The target is General stress protein 26 from Bacillaceae.

Target sequence: MNNQNVKETVLKILDDHQIGTLATVEGNKPYSRYMTFFHDELTLYTATNIQTHKVKDIETNPHVHILIGYTFDGTGDEYIEIEGEASIHQEEDMKKRLWNDHLKPWFEGPEDPNYTVLKITPIEIRLKNTRDAKVHHLDLKK

Starting minibinder sequence: GRLGPTPAFEENLQMSPEAKKVFAEIRATLEELFAQGAKSQKQKARLRRLAAEAYRLNPAQFALGADDIQDVLDR

Predicted starting complex, target first:
Amino acid sequence: MNNQNVKETVLKILDDHQIGTLATVEGNKPYSRYMTFFHDELTLYTATNIQTHKVKDIETNPHVHILIGYTFDGTGDEYIEIEGEASIHQEEDMKKRLWNDHLKPWFEGPEDPNYTVLKITPIEIRLKNTRDAKVHHLDLKK
Amino acid sequence: GRLGPTPAFEENLQMSPEAKKVFAEIRATLEELFAQGAKSQKQKARLRRLAAEAYRLNPAQFALGADDIQDVLDR
Repeated sequence: MNNQNVKETVLKILDDHQIGTLATVEGNKPYSRYMTFFHDELTLYTATNIQTHKVKDIETNPHVHILIGYTFDGTGDEYIEIEGEASIHQEEDMKKRLWNDHLKPWFEGPEDPNYTVLKITPIEIRLKNTRDAKVHHLDLKK
Repeated sequence: GRLGPTPAFEENLQMSPEAKKVFAEIRATLEELFAQGAKSQKQKARLRRLAAEAYRLNPAQFALGADDIQDVLDR
């Protein structure tokens, strides 16, 4: 696959799959959990309560890893690994942009001080389990 | 680029008035727990009961934010 085809496949996976794992680091120990991700191009976004341990992990060490796309549906799902840096955002415009009905049970509104946005800037993206049986590294410089 | 769930995703997230009340109580309980440094066993027990009820009433919506609750109860 050429880089453009890898990018298109990655973007399709991100369009089709919102649930993935987010791995954070506390000291030398990894912790992971399922999160709901949205994307703008190759930048990922997810919402959380600012007072959770995952936010404290990111404040100390911004290195994160995301695994997304595998559903075990019998066809051998293509999936992606994202190594990234997470940043914590409370800007009104960012919070309003991500705000939608799935967040209403968890936060009072887009202005809720506990509502925070995690922005994941990719460092490296790998596309795995493709038909050619190769691991494809997406060239992020385009 | 798109930053929100798809329409099909959102169709499965409708909530009853009872579920909305339970989630509001979860938010209030989380706020009280965070204000107390997550130490109150009484509020943790309340949060566990509310989480079980939220799961019963709307498991799909509960699953989307459940880690924020489990994070408080486990760590």

All structures and binding outcomes here are computed predictions, not measurements.

Problem: With N12→R in the binder's helix 1, is predicted binding tightened or loosened?

Solution: Greatly tightened, by the look of the model, and this mutant becomes the running best. Neither side chain steadily touches the target, so direct contacts do not explain the gain. The effect may be indirect: binder F9 now rests against target Q18 and F38, and binder E10 against target H102.

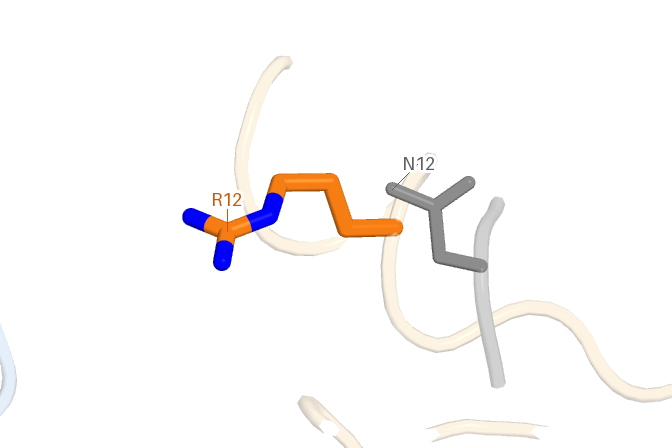
Binder N12→R, old side chain gray and new orange; target residues, blue in other close-ups, are too distant to draw. Each close-up shows one of several predicted models, with close polar atoms joined by dashes; the text counts only contacts that most of the models share.

Problem: Could Q61→M in helix 4 boost the binder's modelled affinity?

Solution: No, predicted binding falls sharply, so Q61 stays. Methionine still lies against target P105, but it cannot reproduce glutamine's hydrogen bond to the backbone of target H102, a plausible cause. The backbone of binder A63 also loses its bond to target T36.

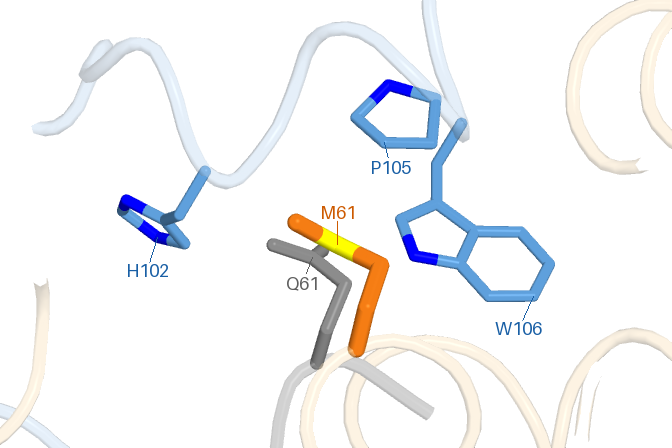
Binder Q61→M with target H102, P105 and W106.

Problem: Is F34→L in helix 2 expected to make the binder stickier?

Solution: No, predicted binding is about the same, and F34 is kept. The ring touches target N49, Q51 and T52, whereas the smaller leucine reaches only Q51. The extra contact with this polar patch seems to contribute little.

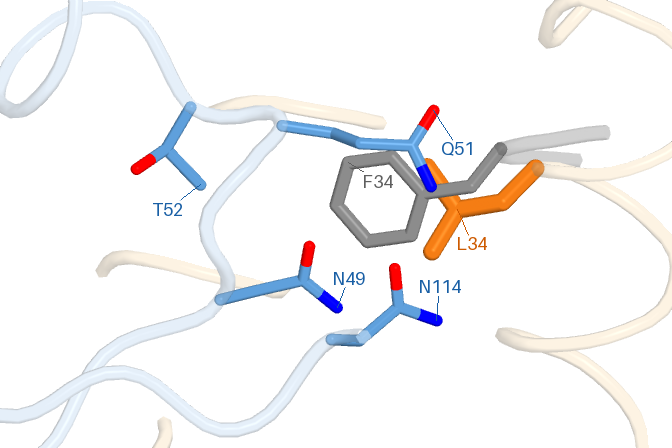
Binder F34→L with target N49, Q51 and T52.

Problem: How would computed binding shift if the binder took on E10→S in helix 1?

Solution: It is predicted to weaken, so E10 remains. Glutamate leans on target H102 and hydrogen-bonds to it. Serine makes no lasting contact, probably because it is too short.

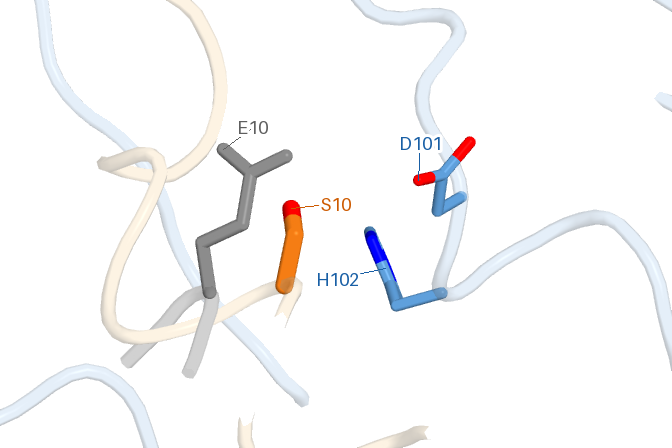
Binder E10→S with target D101 and H102.

Problem: What does Q61→S in the binder's helix 4 do to modelled binding?

Solution: It greatly weakens predicted binding and is set aside. The main-chain hydrogen bond to target W106 survives, but the bond to target H102 and the contact with target P105 vanish. Polarity alone appears insufficient without glutamine's reach.

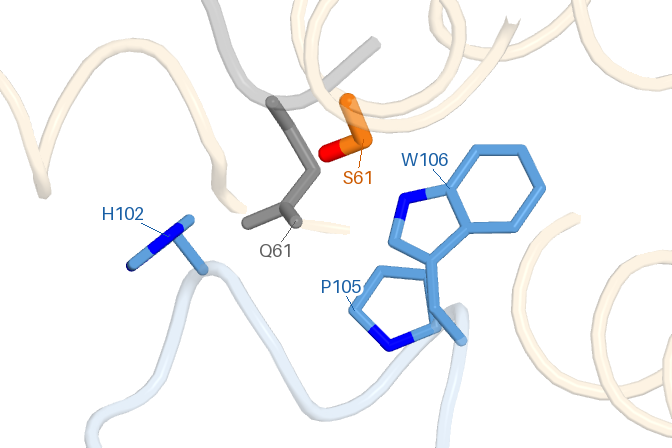
Binder Q61→S with target H102, P105 and W106.

Problem: True or false: Q61→F, at the same site, would cost the binder some predicted binding.

Solution: True, although the computed loss is smaller than with methionine or serine. The ring touches target H102 and P105, but the hydrogen bonds to target H102 and W106 are gone. Packing apparently cannot replace the amide, so Q61 stays. The contacts do not explain the milder penalty.

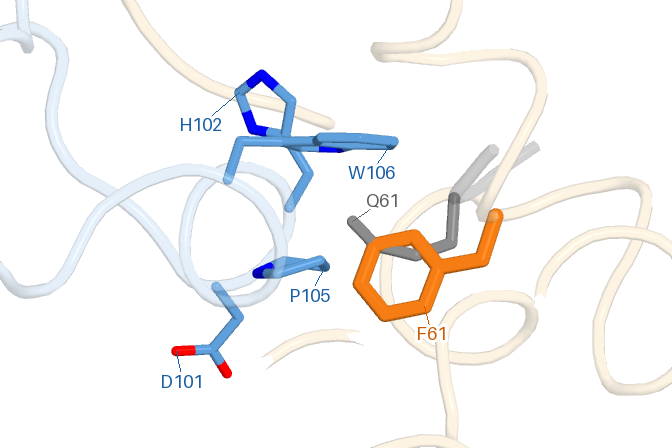
Binder Q61→F with target H102, P105 and W106.

Problem: With D68→I in helix 4, is the binder's modelled grip tightened or loosened?

Solution: Tightened, the prediction suggests, and I68 joins the running best. Aspartate forms a salt bridge with target K54 and hydrogen bonds with target T48 and N49. Isoleucine gives these up, stays against T48 and N49, and reaches target F107, while binder D67 picks up a bond to T48. Nonpolar packing may suit this spot better than a charge that must shed water.

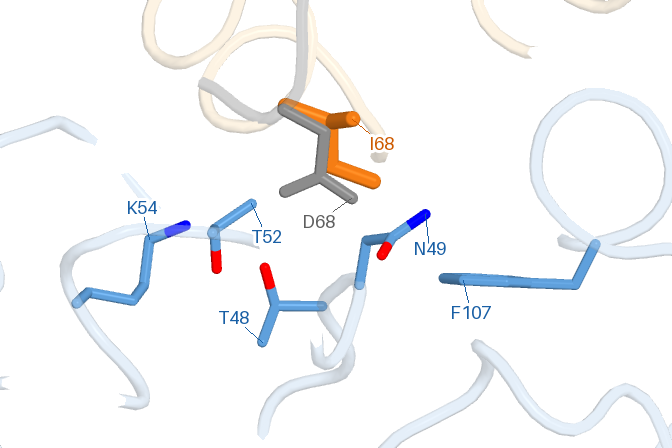
Binder D68→I with target T48, N49, K54 and F107.

Problem: Could E31→K in helix 2 boost the binder's expected affinity?

Solution: No, predicted binding stays level, and E31 is retained. Lysine turns a like-charge encounter with target E108 into a salt bridge, but binder R27 stops packing against E108. The changes may offset each other, or water may screen these charges.

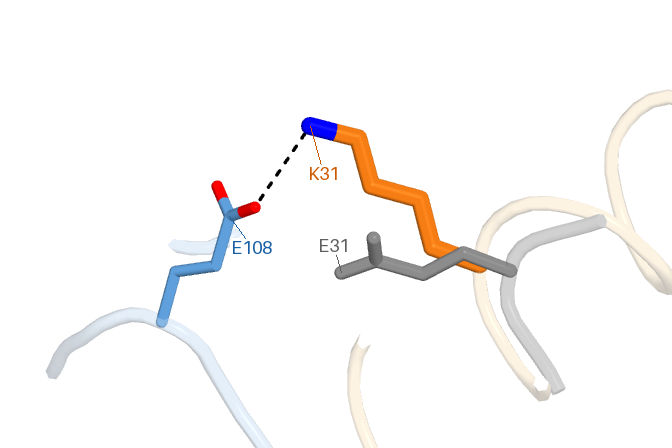
Binder E31→K with target E108.

Problem: Is R27→K in helix 2 predicted to make the binder stickier?

Solution: Yes, stickier in the model, so K27 is carried forward. Both residues form a salt bridge with target E108 and touch target P105. Lysine gives up packing against target F107 but hydrogen-bonds to the backbone of target K104 and F107. Its compact charged tip may fit this loop's carbonyls better than arginine's broad one.

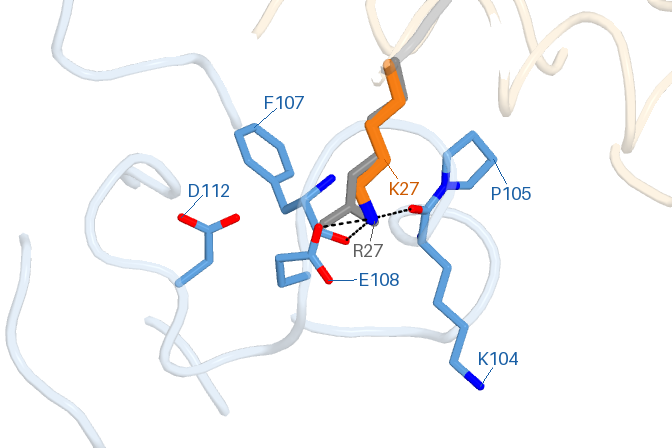
Binder R27→K with target K104, P105, F107 and E108.

Problem: How would modelled binding shift with I69→V in the binder's helix 4?

Solution: It is predicted to hold steady, and I69 stays. Both branched side chains sit against target W106, so isoleucine's extra carbon seems dispensable.

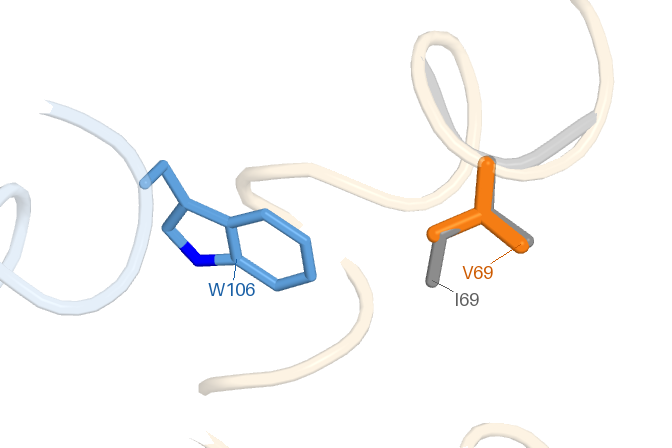
Binder I69→V with target W106.

Problem: What do K27→R in helix 2 and Q61→I in helix 4 together do to the binder's computed affinity?

Solution: They weaken predicted binding greatly, and neither is kept. Arginine retains the salt bridge to target E108 but bonds to the backbone of target P105 instead of K104 and F107. Isoleucine loses glutamine's side-chain bonds to target H102 and W106. Earlier mutants suggest that both substitutions hurt, but their shares cannot be separated.

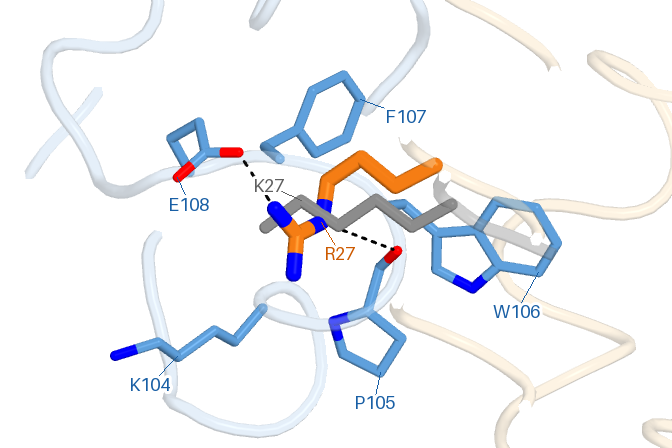
Binder K27→R with target K104, P105, F107 and E108.

Problem: True or false: E10→Y in helix 1 would cost the binder some predicted binding.

Solution: True, the computed loss is large, and E10 remains. Tyrosine still touches target H102 but makes no hydrogen bond to it, and binder F9 leaves target F38. The bulky ring may unsettle its neighbours as well as forfeiting the bond.

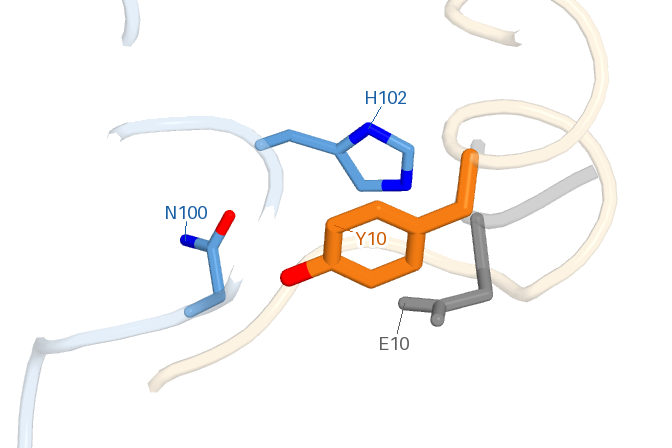
Binder E10→Y with target N100 and H102.

Problem: With G1→Y at the tip of the binder's opening loop, is modelled binding tightened or loosened?

Solution: Seemingly neither in the prediction, so G1 stays. Glycine's backbone hydrogen-bonds to target R97, whereas tyrosine only grazes that residue. A bond at the chain's end may be worth little.

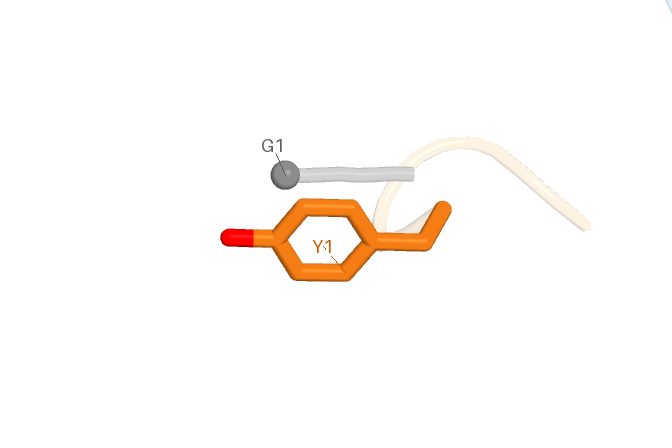
Binder G1→Y, with the old binder overlaid on the new pose and no target residue near enough to draw.

Problem: Could L3→Y in the opening loop, with E10→H in helix 1, boost the binder's expected affinity?

Solution: No, predicted binding drops steeply, and both are discarded. Tyrosine keeps leucine's contacts with target D40, Y45, R97 and L98 and adds H39, but loses the backbone-to-backbone bond with R97. Histidine, like glutamate, touches and hydrogen-bonds to target H102. Keeping that bond is thus no guarantee, though neither substitution can be blamed alone.

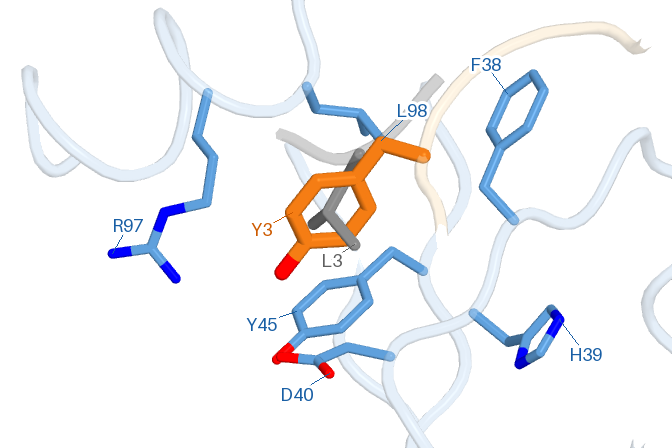
Binder L3→Y with target H39, D40, Y45, R97 and L98.

Problem: Is L13→V in helix 1 expected to make the binder stickier?

Solution: No, it is predicted to be far less sticky, so L13 stays. Leucine presses against target H102, which valine scarcely reaches, and binder E10 also loses its hold on H102. Leucine's length may support this whole cluster.

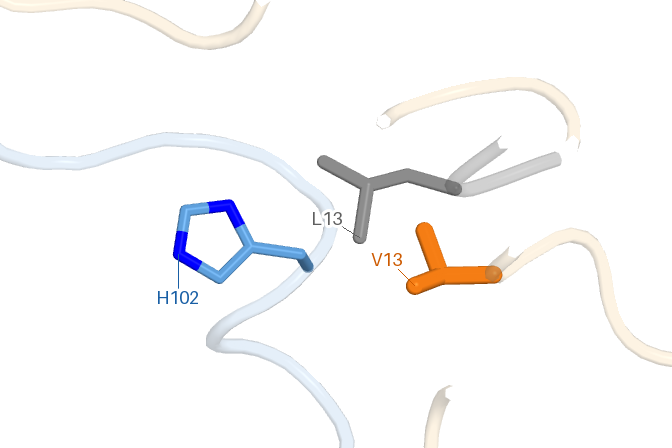
Binder L13→V with target H102.

Problem: How would computed binding shift if the binder took on F9→M in helix 1 and A63→M in helix 4?

Solution: It is predicted to strengthen, and both enter the running best. Binder M9 keeps the ring's contacts with target Q18 and F38 but not T36. Binder M63 keeps alanine's contact with target I19 and its backbone bond to target T36, and extends to target Y34. Flexible nonpolar chains may fit this surface well, but neither substitution is tested alone.

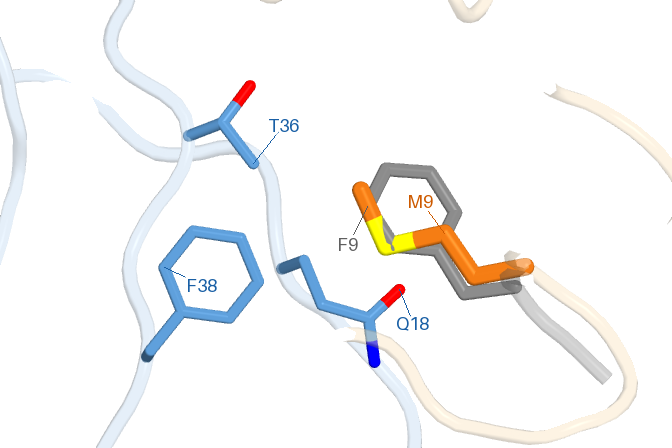
Binder F9→M with target Q18, T36 and F38.

Problem: What does D71→E in the binder's helix 4 do to modelled binding?

Solution: It weakens predicted binding, and D71 is kept. Glutamate still touches target T52 and H53 and bonds to the H53 backbone, but loses the bond to that histidine's side chain. Binder R75 also slips off H53. With the charge unchanged, the added length probably misplaces the carboxylate.

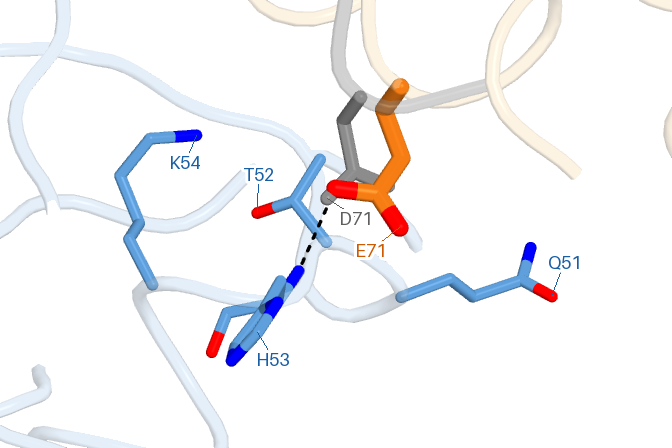
Binder D71→E with target T52 and H53.

The best design overall carries F9→M, N12→R, R27→K, A63→M and D68→I. It is predicted to bind far better than the start, with a confidently modelled interface.

Final sequence: GRLGPTPAMEERLQMSPEAKKVFAEIKATLEELFAQGAKSQKQKARLRRLAAEAYRLNPAQFMLGADIIQDVLDR

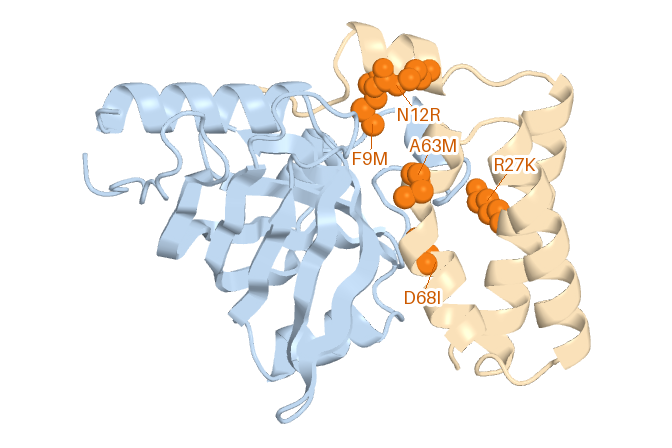
The final complex, target pale blue and binder pale orange, with side chains that differ from the start as orange spheres.

The predictions favor a binder that engages the target from H102 to E108 with well-placed polar groups. That means glutamine at binder position 61 for target H102 and W106, lysine at 27 for the loop backbone and target E108, and glutamate at 10 with leucine at 13 for target H102. Elsewhere, they favor aspartate at binder position 71 against target H53, and arginine at 12 despite its lack of steady contact.

Nonpolar packing completes the modelled interface. Isoleucine is favored at binder position 68, beside target F107, as is the methionine pair at 9 and 63. Binder L3 lies against target Y45 and L98, while binder F23, I26, L30 and I69 gather around target W106.

The predictions disfavor replacing binder Q61, shortening L13, lengthening D71, putting serine or tyrosine at 10, or combining L3→Y with E10→H. They are largely indifferent to the substitutions tried at binder positions 1, 31, 34 and 69, even the one that adds a salt bridge.